A tyrosine, the only aromatic residue in the site, sits near one end of a valine-rich strand in the eukaryotic small ribosomal subunit protein uS10. That strand, the loop before it and a nearby helix form the main surface addressed by a 67-residue minibinder.

The target sequence is: MSEEKKEIEQPQQINKIRITFTSTNVKSLEKVSNLVIRNAAKEGVKKRGPVRMPTKALSIATRKTPNGEGSKTWEHYEMRVHKRYIDIEAPSDLIKKLTALTIEPGVYVEVTVSVSA

The starting binder is: QSKKSEIERANERFQRRMAEFLDFADERIRKYGKPVTVKQRIDFNGKAVRYVENANGEIIEEVRVKQ

Computed backbone of the complex, before any changes:
Amino acid sequence: MSEEKKEIEQPQQINKIRITFTSTNVKSLEKVSNLVIRNAAKEGVKKRGPVRMPTKALSIATRKTPNGEGSKTWEHYEMRVHKRYIDIEAPSDLIKKLTALTIEPGVYVEVTVSVSA
Amino acid sequence: QSKKSEIERANERFQRRMAEFLDFADERIRKYGKPVTVKQRIDFNGKAVRYVENANGEIIEEVRVKQ
Repeated sequence: MSEEKKEIEQPQQINKIRITFTSTNVKSLEKVSNLVIRNAAKEGVKKRGPVRMPTKALSIATRKTPNGEGSKTWEHYEMRVHKRYIDIEAPSDLIKKLTALTIEPGVYVEVTVSVSA
Repeated sequence: QSKKSEIERANERFQRRMAEFLDFADERIRKYGKPVTVKQRIDFNGKAVRYVENANGEIIEEVRVKQ
């Protein structure tokens, strides 16, 4: 009796997926985020986002000049790390289609899966 | 091989890792029950780390995907 449930007939389990994109390149982030939104709209799945998370600013101090010139001077460069997420609720098969993404260098993706109640 | 752009090959790896992750997530949710969260971080090069977290946010399983 319980073995018949192992035949992949779990048609109603909706997974809650959070796809988080992280990059220092905001244009690459927007490109991939828009792709996900387009795919979700094409499939007609429930989506939320994109939600912007607070931008993390990193301060990087570098020497202004190499050795051999004047006083030691530091320059501060700010590197901004942008992070956005999109929430999607869909069956796993649909999510595979939605995540057929093209990303650019410097984009990190974190996918979080939980079961929707 | 090298004529096909590095970007295209990297995206093929990324998509393969993503599909494998979804199967991994389904399997782990069954194994541990529904109060777990399954995560994957993946970079452009297809390097991936998968995590299973309990309801407290503690990592109970970590898998590095190399090949």

All structures and binding changes here are computed predictions, and none has been observed in an experiment.

The binder lays its first helix across the site, while its first strand pairs with the target's through backbone hydrogen bonds to V109, V111 and V113. Each round makes substitutions in the incumbent, the best design so far, and is judged against it.

Round 1. Are N11->D and I42->K tolerated without loss of affinity?

Result: No, predicted affinity falls, and the variant cannot be placed reliably. In the incumbent, helix residue N11 touches target T102 and hydrogen-bonds to the backbone of I103, while strand residue I42 rests against target V109. Either new charge could be unwelcome, since aspartate lacks the amide's hydrogen-bond donor and lysine suits a valine neighbour poorly.

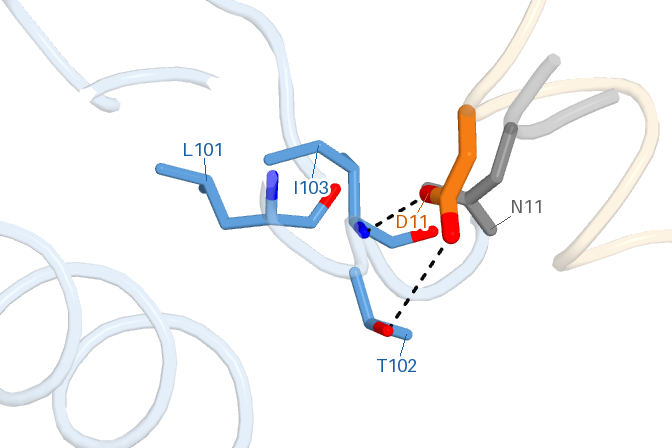
N11->D near target L101, T102 and I103, with the old side chain gray, the new one orange and target residues blue. In every panel, a dashed line is a polar contact in that particular model; a bond that most other predictions lack is treated as absent in the text.

Round 2. What is the binding consequence of F14->L with R30->E?

Result: Predicted binding is about the same. The smaller leucine at helix position 14 keeps target I103 but loses L101 and V109, and binder I42 also loses its packing with V109. New contacts, including a backbone bond from binder V36 to target V115, may compensate. Position 30 has no lasting target contact with either charge.

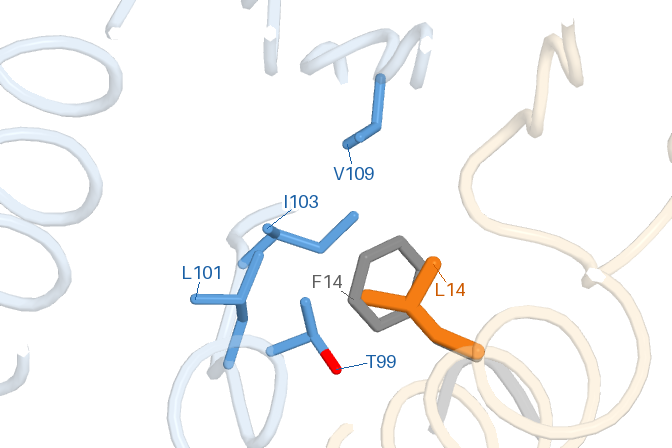
F14->L beside target T99, L101, I103 and V109.

Round 3. Do Q15->R and F44->Y raise, lower or preserve binding?

Result: They roughly preserve it in the model. On the helix, R15 keeps glutamine's contacts with target A100 and the L101 backbone and adds a hydrogen bond to T102. In the binder's loop, Y44 gives up phenylalanine's hold on target I103, E104 and P105. Gain and loss may cancel.

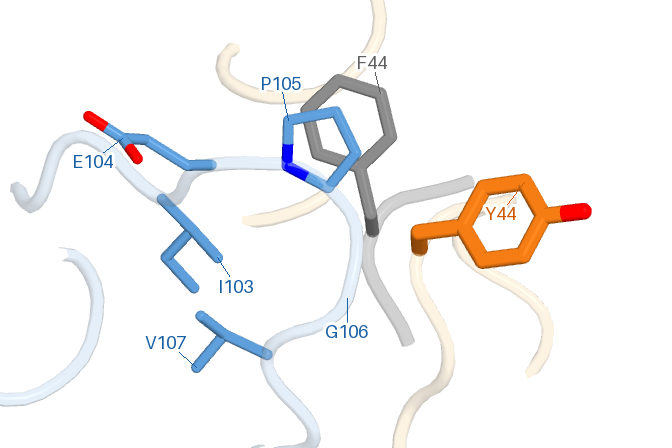
F44->Y by the target loop from I103 to V107.

Round 4. What are V36->I and F44->I likely to do to binding?

Result: Likely diminish it. Loop residue 36, which only grazed target V113 and S114, gains a backbone bond to V115. But I44 reaches only target I103 and P105, and binder I42 loses its packing with V109. A branched side chain may cover the target loop less well than a flat ring.

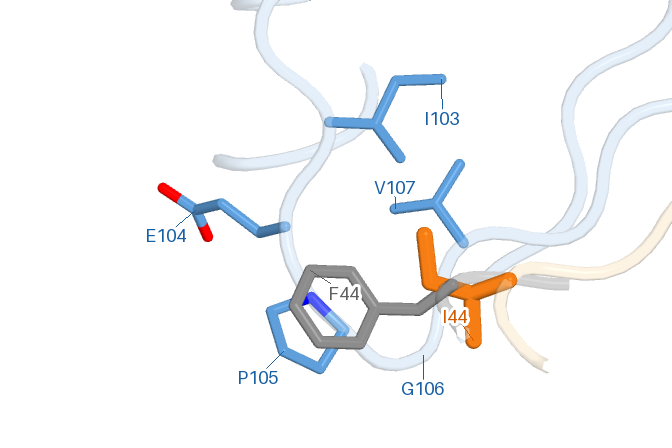
F44->I facing target I103, E104 and P105.

Round 5. True or false: with F21->L and L22->K, the binder holds the target less tightly.

Result: True, predicted binding is far weaker, with no dependable pose. In the incumbent's helix, F21 covers target V111 and V113, and L22 meets target I95 and K96. Shrinking the first and putting a positive charge beside K96 plausibly disrupts this hydrophobic core, though the effects cannot be separated.

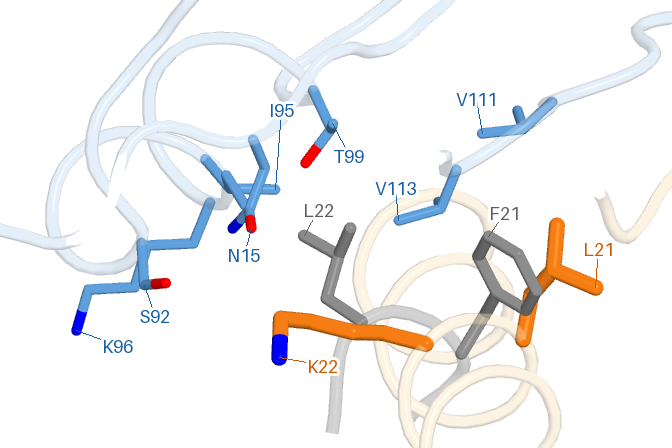
F21->L and L22->K among target I95, K96, V111 and V113.

Round 6. What happens to binding when the binder carries R50->V?

Result: It probably stays level. Position 50, on the second strand, does not steadily engage the target as arginine or valine. Binder I29 picks up target S114, to no evident benefit.

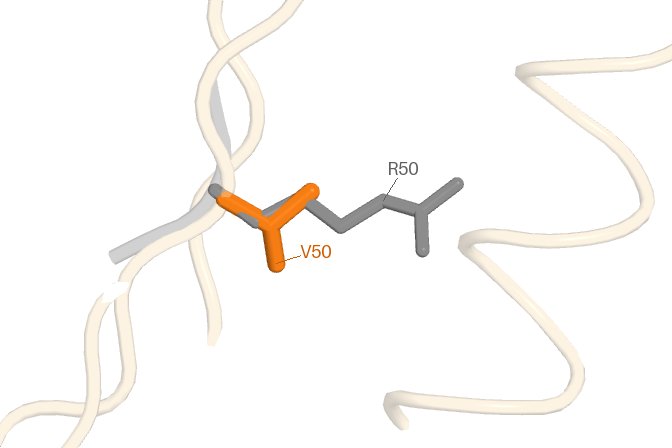
R50->V, with no target residue close enough to draw.

Round 7. Can the binder take F21->Y and F44->K without losing affinity?

Result: No, predicted affinity drops sharply and the binder's placement becomes uncertain. Tyrosine would bring a hydroxyl toward target V111 and V113, and lysine removes the ring lying against target I103 and P105. Both add polarity at largely nonpolar contacts, so either could be responsible.

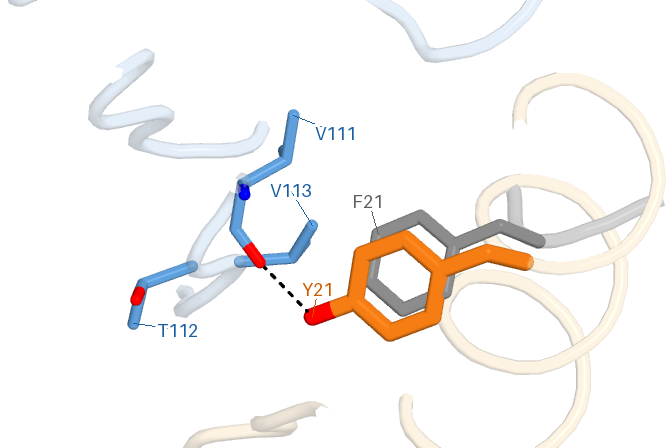
F21->Y next to target V111, T112 and V113.

Round 8. How does the pair K34->S and I42->K affect binding?

Result: Modelled binding is reduced, and no reliable complex emerges. Serine is probably too short to replace loop residue K34 against target V115. Lysine at 42 has now featured in two losses, suggesting that target V109 prefers a nonpolar partner, although it is not tested alone.

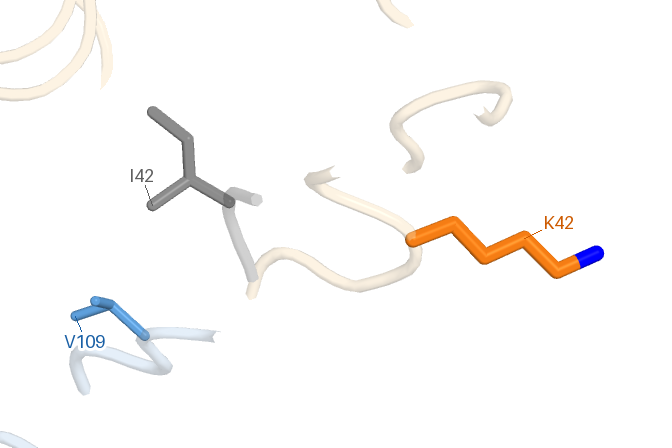
I42->K near target V109, with the variant laid onto the earlier design's pose.

Round 9. Is binding raised, lowered or preserved by R41->N and F44->M?

Result: Lowered, the model predicts. Strand residue 41 still touches target E110, but no longer offers it a positive charge. M44 retains target I103 while losing E104 and P105. Weaker charge attraction and thinner loop coverage may both contribute.

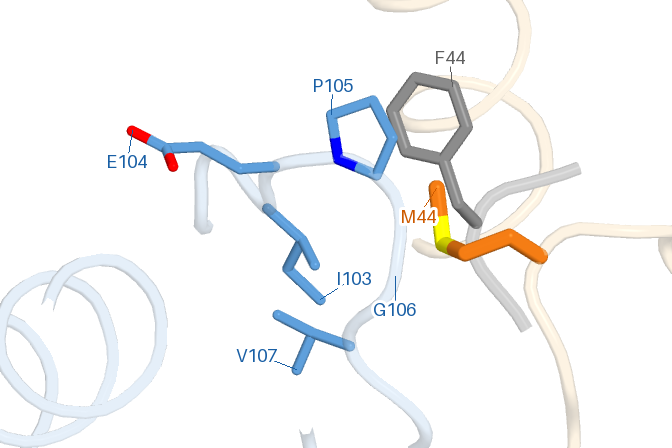
F44->M alongside target I103, E104 and P105.

Round 10. What should we expect from Q15->R with I29->F?

Result: Likely stronger binding, and the variant becomes the incumbent. R15 again adds its hydrogen bond to target T102, this time with binder F44 intact. Further along the helix, I29 touched target V115, whereas the broader F29 spans V113, S114 and V115. Both enlarge the interface, and neither can take sole credit.

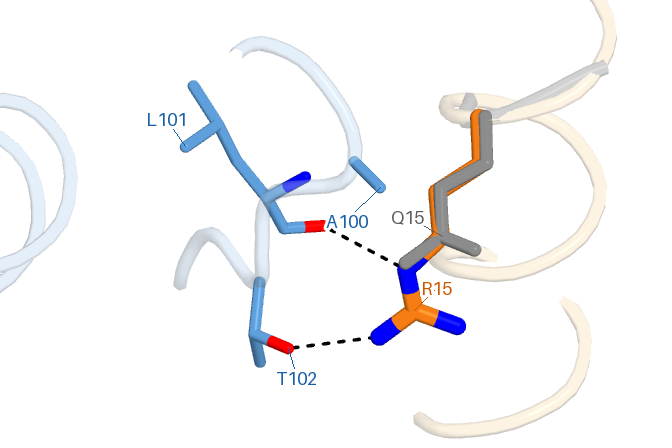
Q15->R against target A100, L101 and T102.

Round 11. True or false: M18->Y with K39->T weakens binding.

Result: True, and by a wide predicted margin, leaving no trustworthy pose. The flexible helix residue M18 fits against target T99 and V111, where a rigid tyrosine may be too bulky. Threonine also shortens strand residue 39, which lay against target T112.

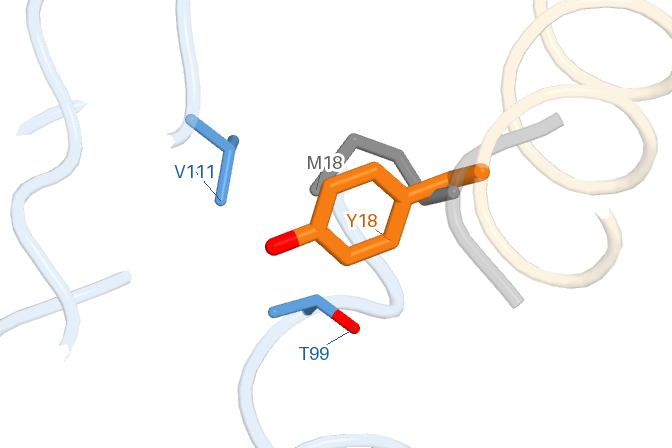
M18->Y near target T99 and V111.

Round 12. What happens when the binder carries N11->F and K39->M?

Result: Binding probably deteriorates greatly, and the model cannot settle on a complex. Phenylalanine cannot reproduce N11's hydrogen bond to the backbone of target I103. Methionine keeps much of K39's length beside target T112 but drops its charge. Either loss could matter.

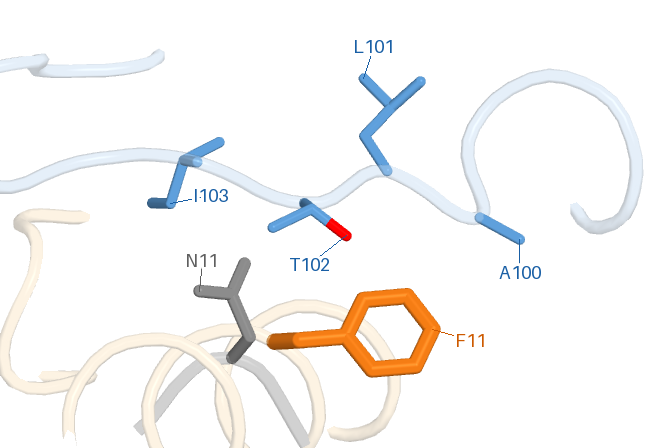
N11->F by the target stretch from A100 to I103.

Round 13. Does affinity survive F29->Y and F44->Y?

Result: No, predicted affinity is far lower. Y29 hydrogen-bonds to the backbone of target V113 and keeps V115, but loses the ring's packing with V113 and S114. Binder K34 also leaves V115. Y44 retains its loop contacts this time, so suspicion leans toward position 29, without proof.

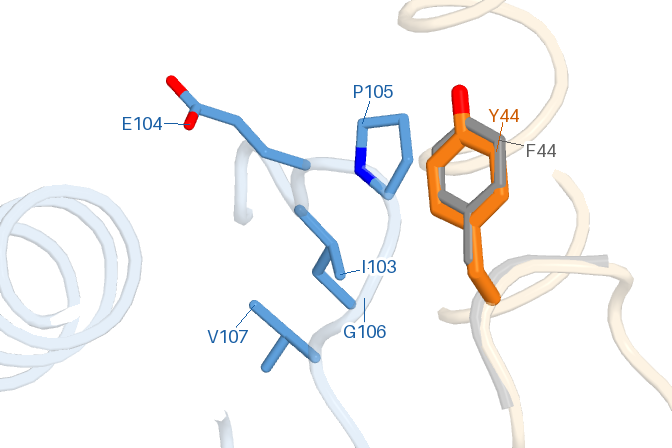
F44->Y beside target I103, E104 and P105.

Round 14. What is the binding consequence of Q40->H?

Result: Greatly reduced binding in the model. This strand residue keeps its backbone bond to target V111, and binder N11 even gains packing with target I103. The contacts do not explain the drop.

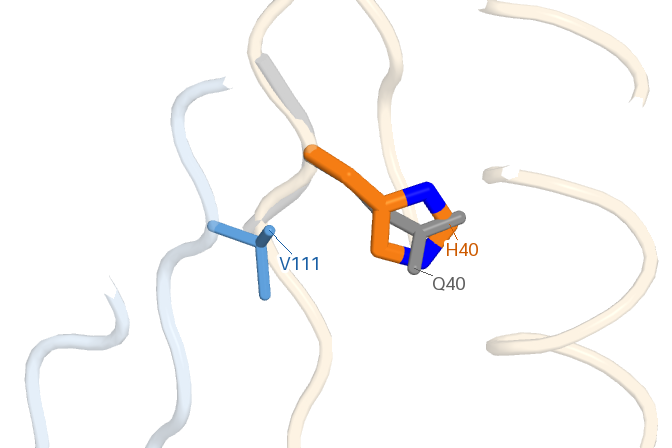
Q40->H opposite target V111.

Round 15. Does Q40->M raise, lower or preserve binding?

Result: It raises predicted binding and is carried forward. The backbone bond to target V111 persists. Neighbouring binder R41 gains packing and a hydrogen bond with target Y108, while binder K34 loses V115. A flexible, nonpolar side chain may suit this valine-rich strand better than glutamine or histidine, though no new direct contact confirms that.

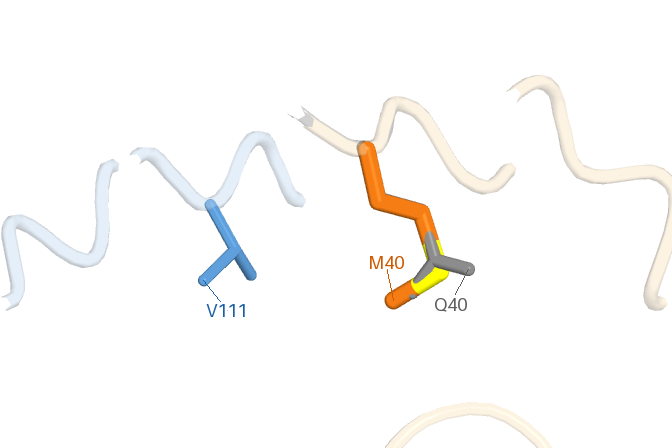
Q40->M opposite target V111.

Round 16. What are L22->I and K39->R likely to do?

Result: Likely enhance binding, and both join the incumbent. I22 keeps target I95 and K96 and adds S92 on the same helix. R39 trades target T112 for a salt bridge with E110. Closer packing and charge pairing are both plausible contributors.

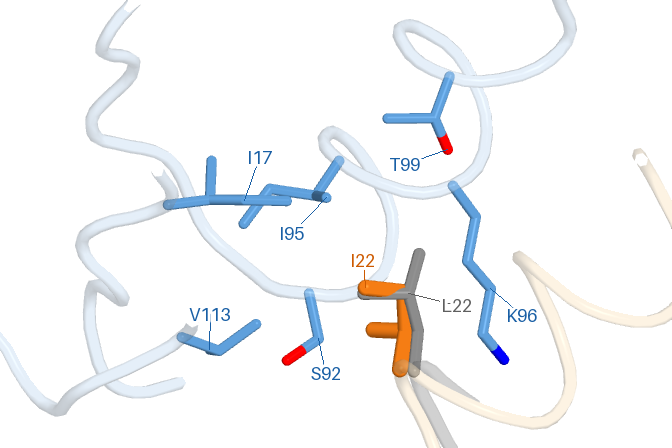
L22->I among target S92, I95, K96 and T99.

Round 17. True or false: the F44->V variant binds less tightly than the incumbent.

Result: True, by prediction. Valine loses target I103, E104 and P105 and merely brushes Y108. Binder I42 also loses its packing with target V109, though binder F14 gains L101. Made alone, this substitution is the clearest evidence that position 44 benefits from a large ring.

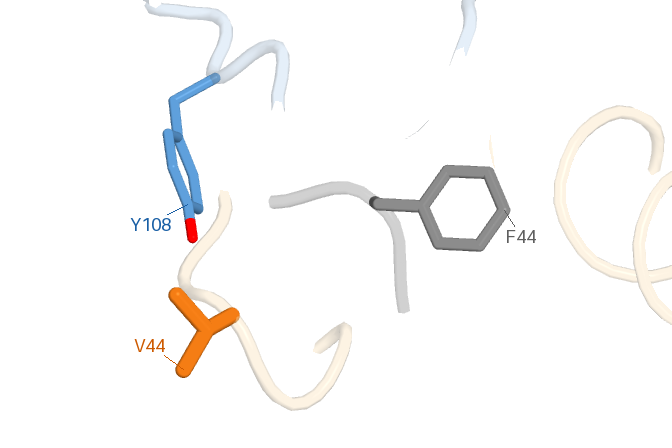
F44->V near target Y108, with the old binder laid onto the new pose.

Round 18. What happens to binding with M18->E and F29->Y?

Result: It probably deteriorates severely, with no credible placement. Glutamate would put a charge where methionine meets target T99 and V111, and tyrosine again adds a hydroxyl near target V113 and V115. Either may be costly to bury.

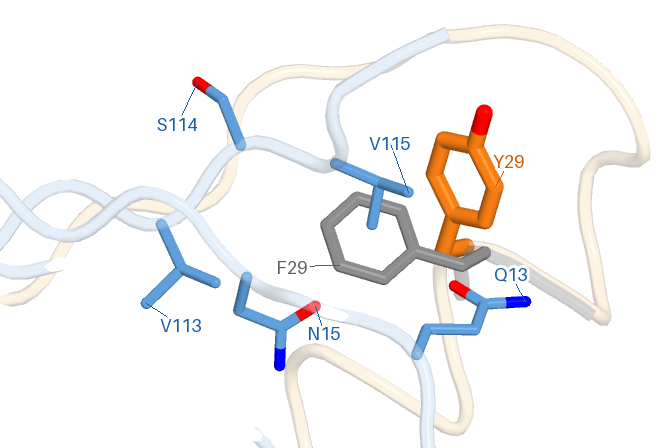
F29->Y near target N15, V113, S114 and V115.

The best design is the round 16 variant, carrying Q15->R, L22->I, I29->F, K39->R and Q40->M. It is predicted to bind far better than the start, with a confidently modelled interface.

Its sequence is: QSKKSEIERANERFRRRMAEFIDFADERFRKYGKPVTVRMRIDFNGKAVRYVENANGEIIEEVRVKQ

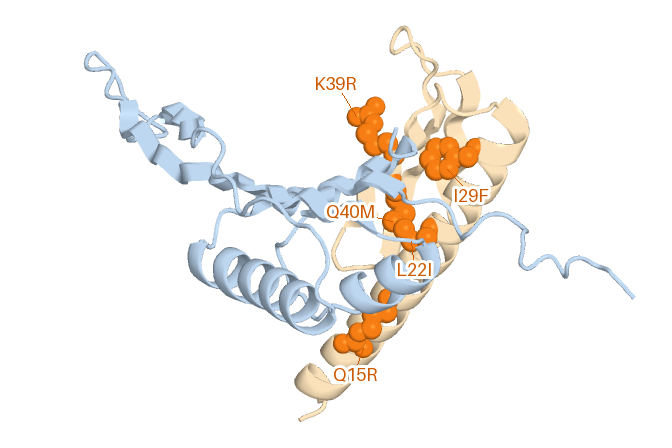
The final complex, with the target pale blue, the binder pale orange and side chains that differ from the start as orange spheres.

For this target, the predictions favor a binder strand paired with target V109, V111 and V113, beside a helix with a hydrophobic face. That face uses M18, F21, I22 and F29 to cover the target's helix and valines, with F14 apparently more forgiving. The binder's strand and following loop do best with methionine at 40, isoleucine at 42 and phenylalanine at 44, the last against target I103 to P105.

Polar groups belong around this core. Binder N11 and R15 hydrogen-bond to the target loop, D26 bonds to target N15 and S92, and D23 pairs with target K96. Binder R39 and R41 meet target E110 and Y108.

The predictions argue against histidine at 40 and a small side chain at 44. More tentatively, because these changes came in pairs, they disfavor charges at 18, 22 and 42, tyrosine at 18, 21 and 29, and losing the amide at 11.